A two-helix minibinder against an archaeal winged helix-turn-helix regulator

The surface this binder covers is mostly helical, a stretch of aromatic and aliphatic side chains with charged residues along its borders. It belongs to a winged helix-turn-helix transcriptional regulator from Archaea, and the 72-residue minibinder lays two helices across it. All structures and binding effects described here are inferred by computation, not observed in experiments.

Target sequence: MDEELSGKRKEIYDYIQEHPGSHLREMARNLDLAIGEIQYHLDVLEKKGYIVSKRMGLYKRFYPSKMFGERQKEIMGILSQETPRKILLFLLHKPGASHREIAEFARLSAPTVTWHMKRLADIGLVEAKREGRSVKYYIKGSATDIEKIMKSYYPTFWERWADRFAEMWLDLSAYKEKEMQEDD

Starting binder sequence: GLEEEIEELKREFYNLQQQFIKARKEAFRRVGSLTSEEFEDAMFLGEVLVSEAIETLNEIKEAQKELAEAQQ

Computed backbone of the complex, before any changes:
Amino acid sequence: MDEELSGKRKEIYDYIQEHPGSHLREMARNLDLAIGEIQYHLDVLEKKGYIVSKRMGLYKRFYPSKMFGERQKEIMGILSQETPRKILLFLLHKPGASHREIAEFARLSAPTVTWHMKRLADIGLVEAKREGRSVKYYIKGSATDIEKIMKSYYPTFWERWADRFAEMWLDLSAYKEKEMQEDD
Amino acid sequence: GLEEEIEELKREFYNLQQQFIKARKEAFRRVGSLTSEEFEDAMFLGEVLVSEAIETLNEIKEAQKELAEAQQ
């Protein structure tokens, strides 16, 4: 059951809703509050179930509790894949893109784009609308929800990209070591 | 020649890697404080740098293969 939030605790909760993945020192600076005061309120918010925390590297980061539901995991699973992520980013930038425009941006064949758009539609992330003689694609529902989820996993995208660059650099070397598949 | 082309592509890959390292440092500095526009720009930059690096690596591999075949 929800308790009514007020004062500084509400400010902190509202900040976390708008900036998922924020860490303690960042919030202290942006909210102009003492570290101990924010820590106290974060502990209360987490104990009461309004937020959750996760450690990423050196920082403990805070998220709204509702962000970690089954739906959000499903969306993040899709967003961890390069092609659907690129398509969704394109649709955020250009709502109403055509099949051809998506194919050109993602450098995919028409059948491959069709496959990806069907998958994204089945999970409820995009919708197709017939506008005149062509079909246009939009992010279904709120684009803000997808953007917020992507923002909450923003460091994860960059970490995965960094791993990808490291692998390519090793591959570029004249001599490659034989490695176990799990070396990360 | 092919050797010169390969070395130029390797320099391009190195340049992309340096751009990525810089972009990653900036991305982590700004976590949790990005506007929607800044977020979109950062995500597009990360995607572009990785995509271009992959393409450059593939070009290097093709040129290396072509060079090895020409030396047979």

Each design makes one mutation in the parent, meaning the best binder so far.

1. Alanine 27 to phenylalanine changes a helix 1 residue lying against the target's Tyr154 and Trp158. The mutation is predicted to impair binding severely. No reliable pose emerges, so it is only a guess that this parent cannot accommodate the ring.

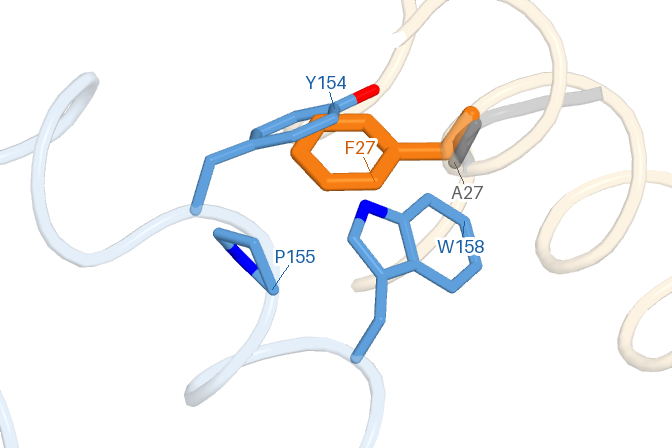
Alanine 27 to phenylalanine, laid onto the parent's pose, with the old side chain gray, the new one orange and the target's Tyr154, Pro155 and Trp158 blue. Here and below, any dashes link polar atoms that lie close in one sampled model; some don't hold up in repeat predictions, and the text doesn't count them.

2. Phenylalanine 20 to isoleucine replaces a helix 1 ring that sits among the target's Trp158, Trp161, Ala162 and Phe165. This design comes out far behind in the prediction. It cannot be placed with confidence, perhaps because a short, branched side chain fails to span that aromatic cluster.

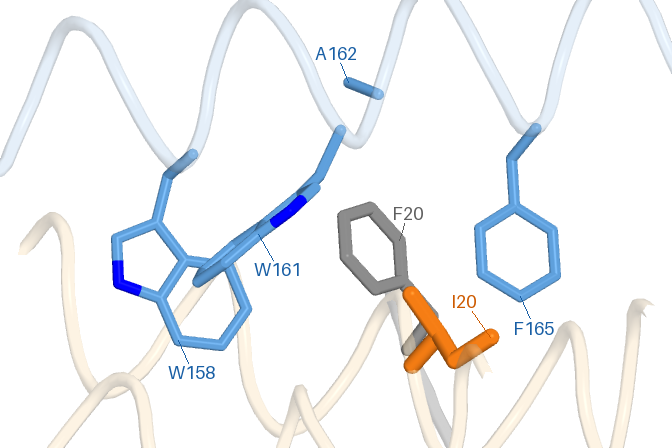
Phenylalanine 20 to isoleucine, laid onto the parent's pose, with the target's Trp158, Trp161, Ala162 and Phe165.

3. Leucine 57 to histidine alters a helix 2 contact with the target's Met168 and Leu172. The mutation is predicted to be harmless, and the parent stays. Histidine keeps both neighbours and hydrogen-bonds to the target's Asp171, which may offset its lower hydrophobicity.

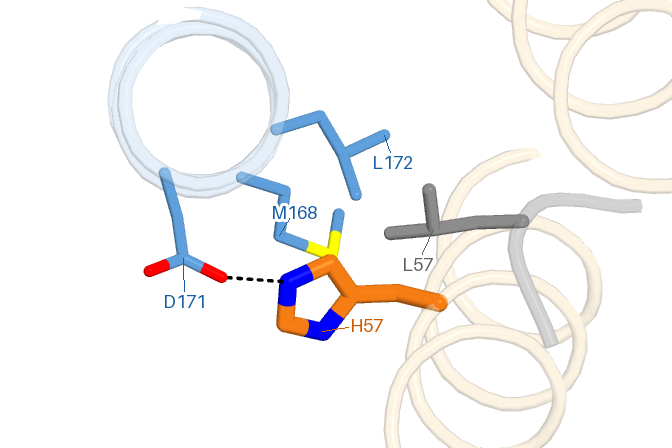
Leucine 57 to histidine, with the target's Met168, Asp171 and Leu172.

4. Arginine 24 to glutamine shortens a helix 1 side chain resting on the target's Trp158. The design is predicted to bind worse. Glutamine still reaches Trp158, but the binder's Met43 and Glu47 lose the target's Trp161. Arginine's length and charge may suit the indole ring better and help seat the binder.

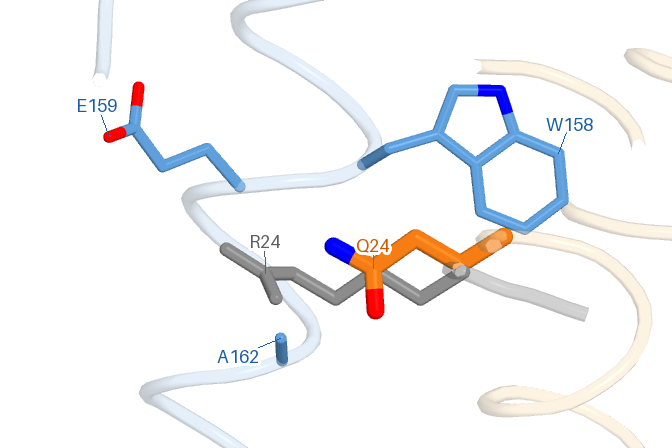
Arginine 24 to glutamine, with the target's Trp158, Glu159 and Ala162.

5. Glutamine 17 to glutamate puts a charge where helix 1 touches the target's Phe165. Predicted binding is about the same, so glutamine stays. Glutamate keeps that contact and hydrogen-bonds to the target's Trp169, a gain possibly cancelled by the cost of partly burying a carboxylate.

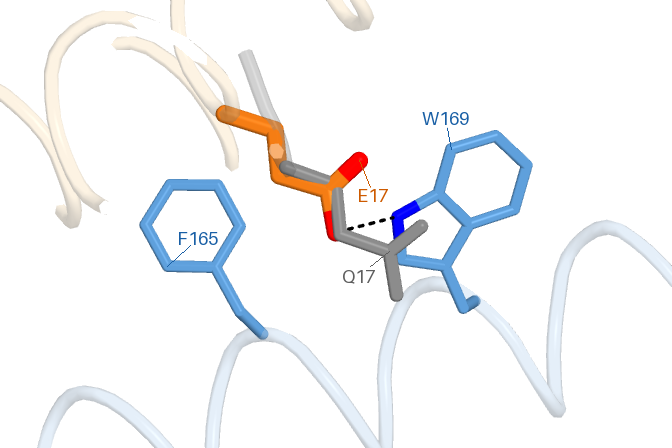
Glutamine 17 to glutamate, with the target's Phe165 and Trp169.

6. Glutamate 55 to glutamine neutralizes a helix 2 residue that forms a salt bridge with the target's Arg107. The design comes out level in the prediction and is not kept. Glutamine still lies against this loop arginine, suggesting that the charge pairing contributes little.

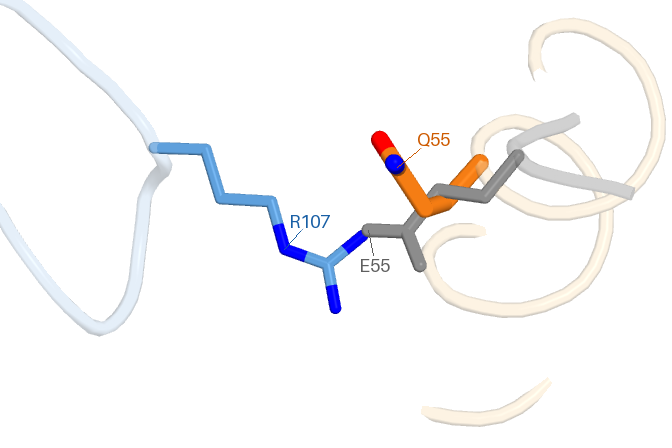
Glutamate 55 to glutamine, with the target's Arg107.

7. Phenylalanine 20 to leucine offers another aliphatic replacement for the ring contacting the target's Trp158, Trp161, Ala162 and Phe165. It is far inferior by the score, and the binder's placement is uncertain. Since leucine suits helices well, the likelier problem for both replacements is the loss of a broad aromatic face.

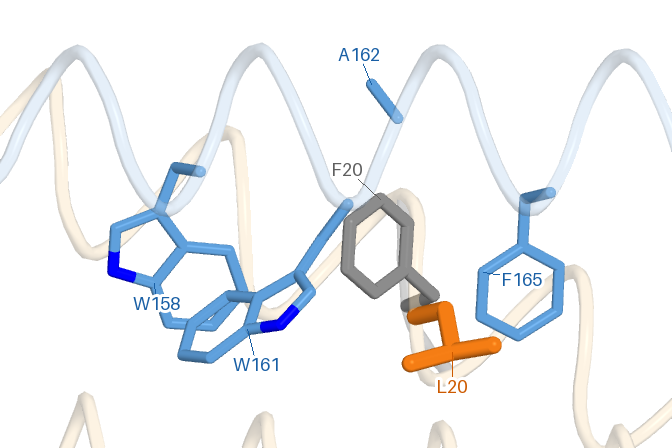
Phenylalanine 20 to leucine, laid onto the parent's pose, with the target's Trp158, Trp161, Ala162 and Phe165.

8. Methionine 43 to isoleucine changes a helix 2 residue nestled against the target's Leu89, Tyr154, Phe157 and Trp161. The mutation is predicted to be harmful. Isoleucine keeps those partners, but the binder's Phe39 and Phe44 lose the target's Glu147 and His93, respectively. A stiffer, branched side chain may disturb how its neighbours settle.

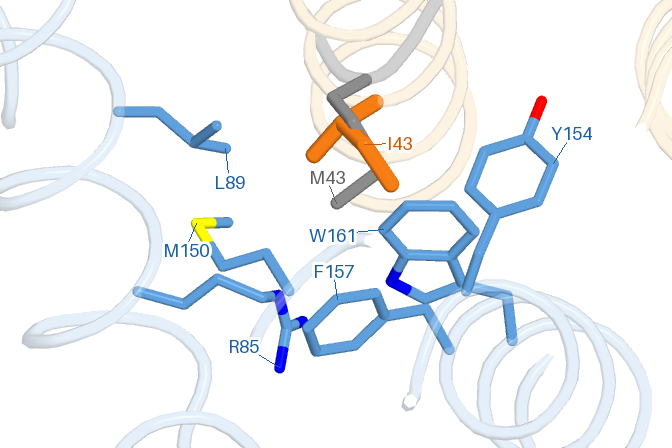
Methionine 43 to isoleucine, with target residues including Leu89, Tyr154, Phe157 and Trp161.

9. Alanine 27 to leucine enlarges the side chain facing the target's Tyr154 and Trp158. The design is predicted to bind far worse. This parent seems not to tolerate the added bulk, though without a trustworthy pose there are no contacts to show why.

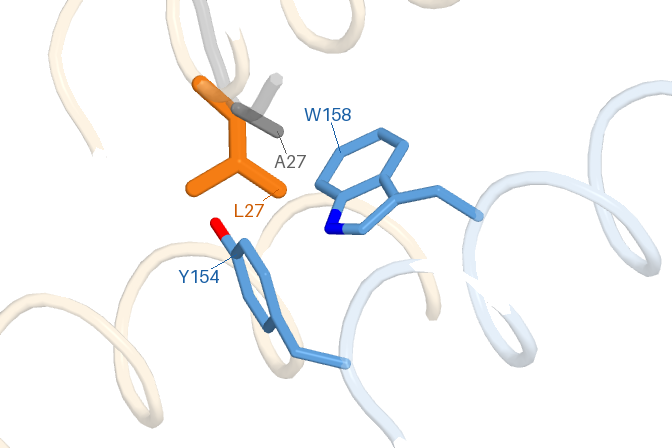
Alanine 27 to leucine, laid onto the parent's pose, with the target's Tyr154 and Trp158.

10. Glutamate 40 to phenylalanine replaces a helix 2 carboxylate lying near the target's Glu147. The design comes out far ahead in the prediction and becomes the parent. The ring contacts the target's Leu92, Ala143, Ile146, Glu147 and Met150, and the binder's Met43 also gains Met150. Relieving charge repulsion and covering a hydrophobic patch probably both help, although this mutation cannot separate the two effects.

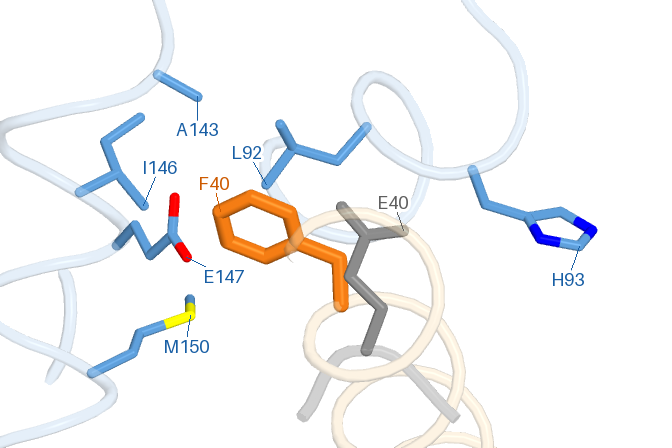
Glutamate 40 to phenylalanine, with target residues including Leu92, Ala143, Ile146, Glu147 and Met150.

11. Glutamine 17 to glutamate, now alongside Phe40, again changes the residue touching the target's Phe165. It is predicted to be neutral and is not carried forward. The hydrogen bond to the target's Trp169 reappears, apparently with no net benefit in either parent.

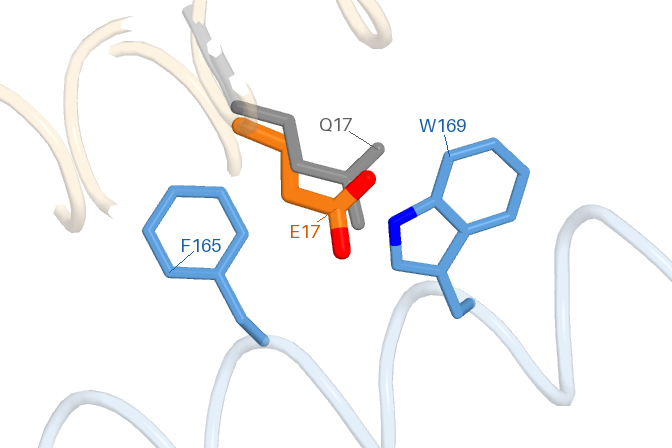
Glutamine 17 to glutamate, with the target's Phe165 and Trp169.

12. Phenylalanine 13 to leucine trims a helix 1 residue that, in this parent, meets the target's Phe165, Met168, Trp169 and Leu172. The two designs are about equal by the score, and phenylalanine stays. Leucine retains only Trp169, but the binder's Tyr14 now touches that tryptophan and its Gln17 hydrogen-bonds to it, which may compensate.

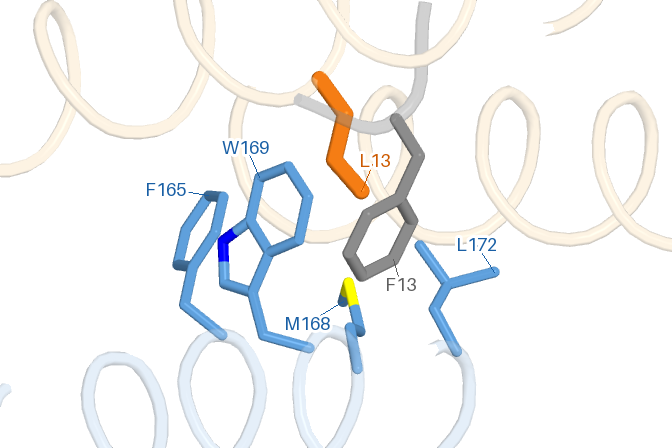
Phenylalanine 13 to leucine, with the target's Phe165, Met168, Trp169 and Leu172.

13. Valine 50 to tryptophan enlarges a helix 2 residue set against the target's Trp161 and Phe165. The mutation is predicted to impair binding greatly. Tryptophan keeps both, reaches the target's Arg164 and Met168, and hydrogen-bonds to its Glu82. However, the binder's Met43 and Ala53 lose the target's Met150 and Met168, respectively, so the indole may wedge the helix away from the surface.

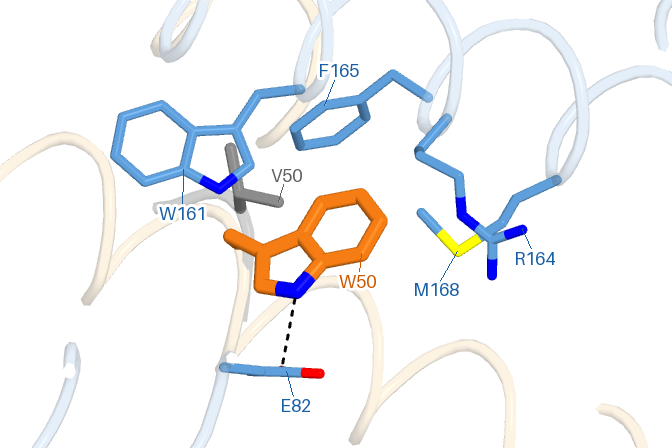
Valine 50 to tryptophan, with the target's Glu82, Trp161, Arg164, Phe165 and Met168.

14. Leucine 57 to tyrosine puts a phenol where the binder touches the target's Met168 and Leu172. Predicted binding is essentially unchanged, and leucine stays. Like histidine, tyrosine preserves those contacts and hydrogen-bonds to the target's Asp171, suggesting a roomy site where that bond adds little overall.

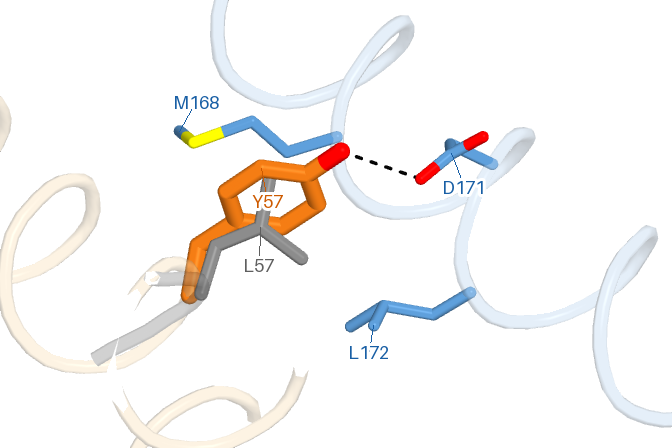
Leucine 57 to tyrosine, with the target's Met168, Asp171 and Leu172.

15. Alanine 27 to leucine is made in the Phe40 parent, where alanine touches the target's Tyr154 and Trp158 and has a backbone hydrogen bond to Tyr154. The mutation is predicted to improve binding and is kept. Leucine contacts both rings without that bond, while the binder's Met43 gains the target's Trp158 and Phe39 loses the target's Glu147. Only position 40 distinguishes this from design 9, so Phe40 may anchor the binder well enough for the extra hydrophobic bulk to become useful.

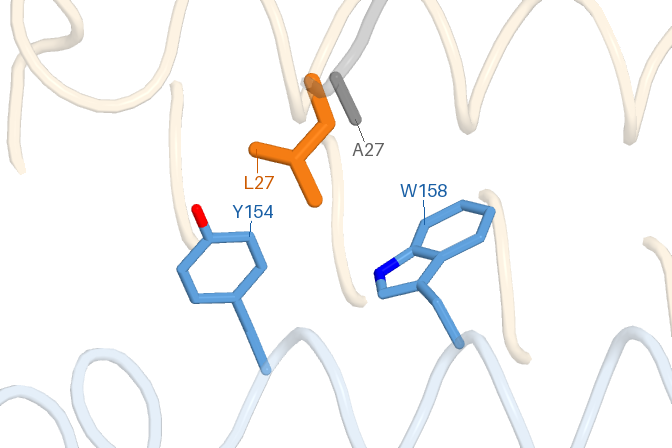
Alanine 27 to leucine, with the target's Tyr154 and Trp158.

Design 15 is the best of the series. It combines glutamate 40 to phenylalanine with alanine 27 to leucine, has a confidently modelled interface, and is predicted to bind far better than the start.

Final binder sequence: GLEEEIEELKREFYNLQQQFIKARKELFRRVGSLTSEEFFDAMFLGEVLVSEAIETLNEIKEAQKELAEAQQ

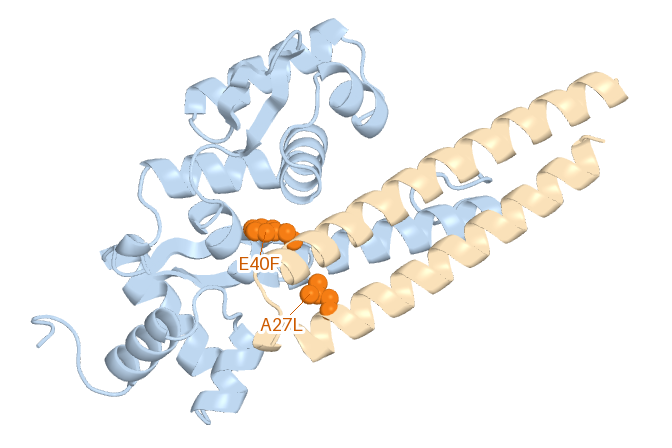
The final complex, with the target pale blue, the binder pale orange and the mutated side chains, Leu27 and Phe40, as orange spheres.

Against this target, the predictions favor a continuous, closely fitted hydrophobic face. On binder helix 1, that means an aromatic ring at position 20 for the cluster around the target's Trp158, Trp161 and Phe165, and arginine over glutamine at 24. On helix 2, they favor phenylalanine at 40 for the patch around the target's Leu92, Ile146 and Met150, flexible methionine at 43, and compact valine at 50. Leucine at 27 is favored only in the parent carrying Phe40, so a mutation's value can reverse with its background.

Binder positions 13, 17, 55 and 57 tolerate the replacements tried, and extra hydrogen bonds from 17 or 57 bring no predicted gain. The predictions argue against an acidic residue at 40 beside the target's Glu147, leucine or isoleucine at 20, isoleucine at 43, tryptophan at 50, and bulk at 27 while position 40 is still glutamate.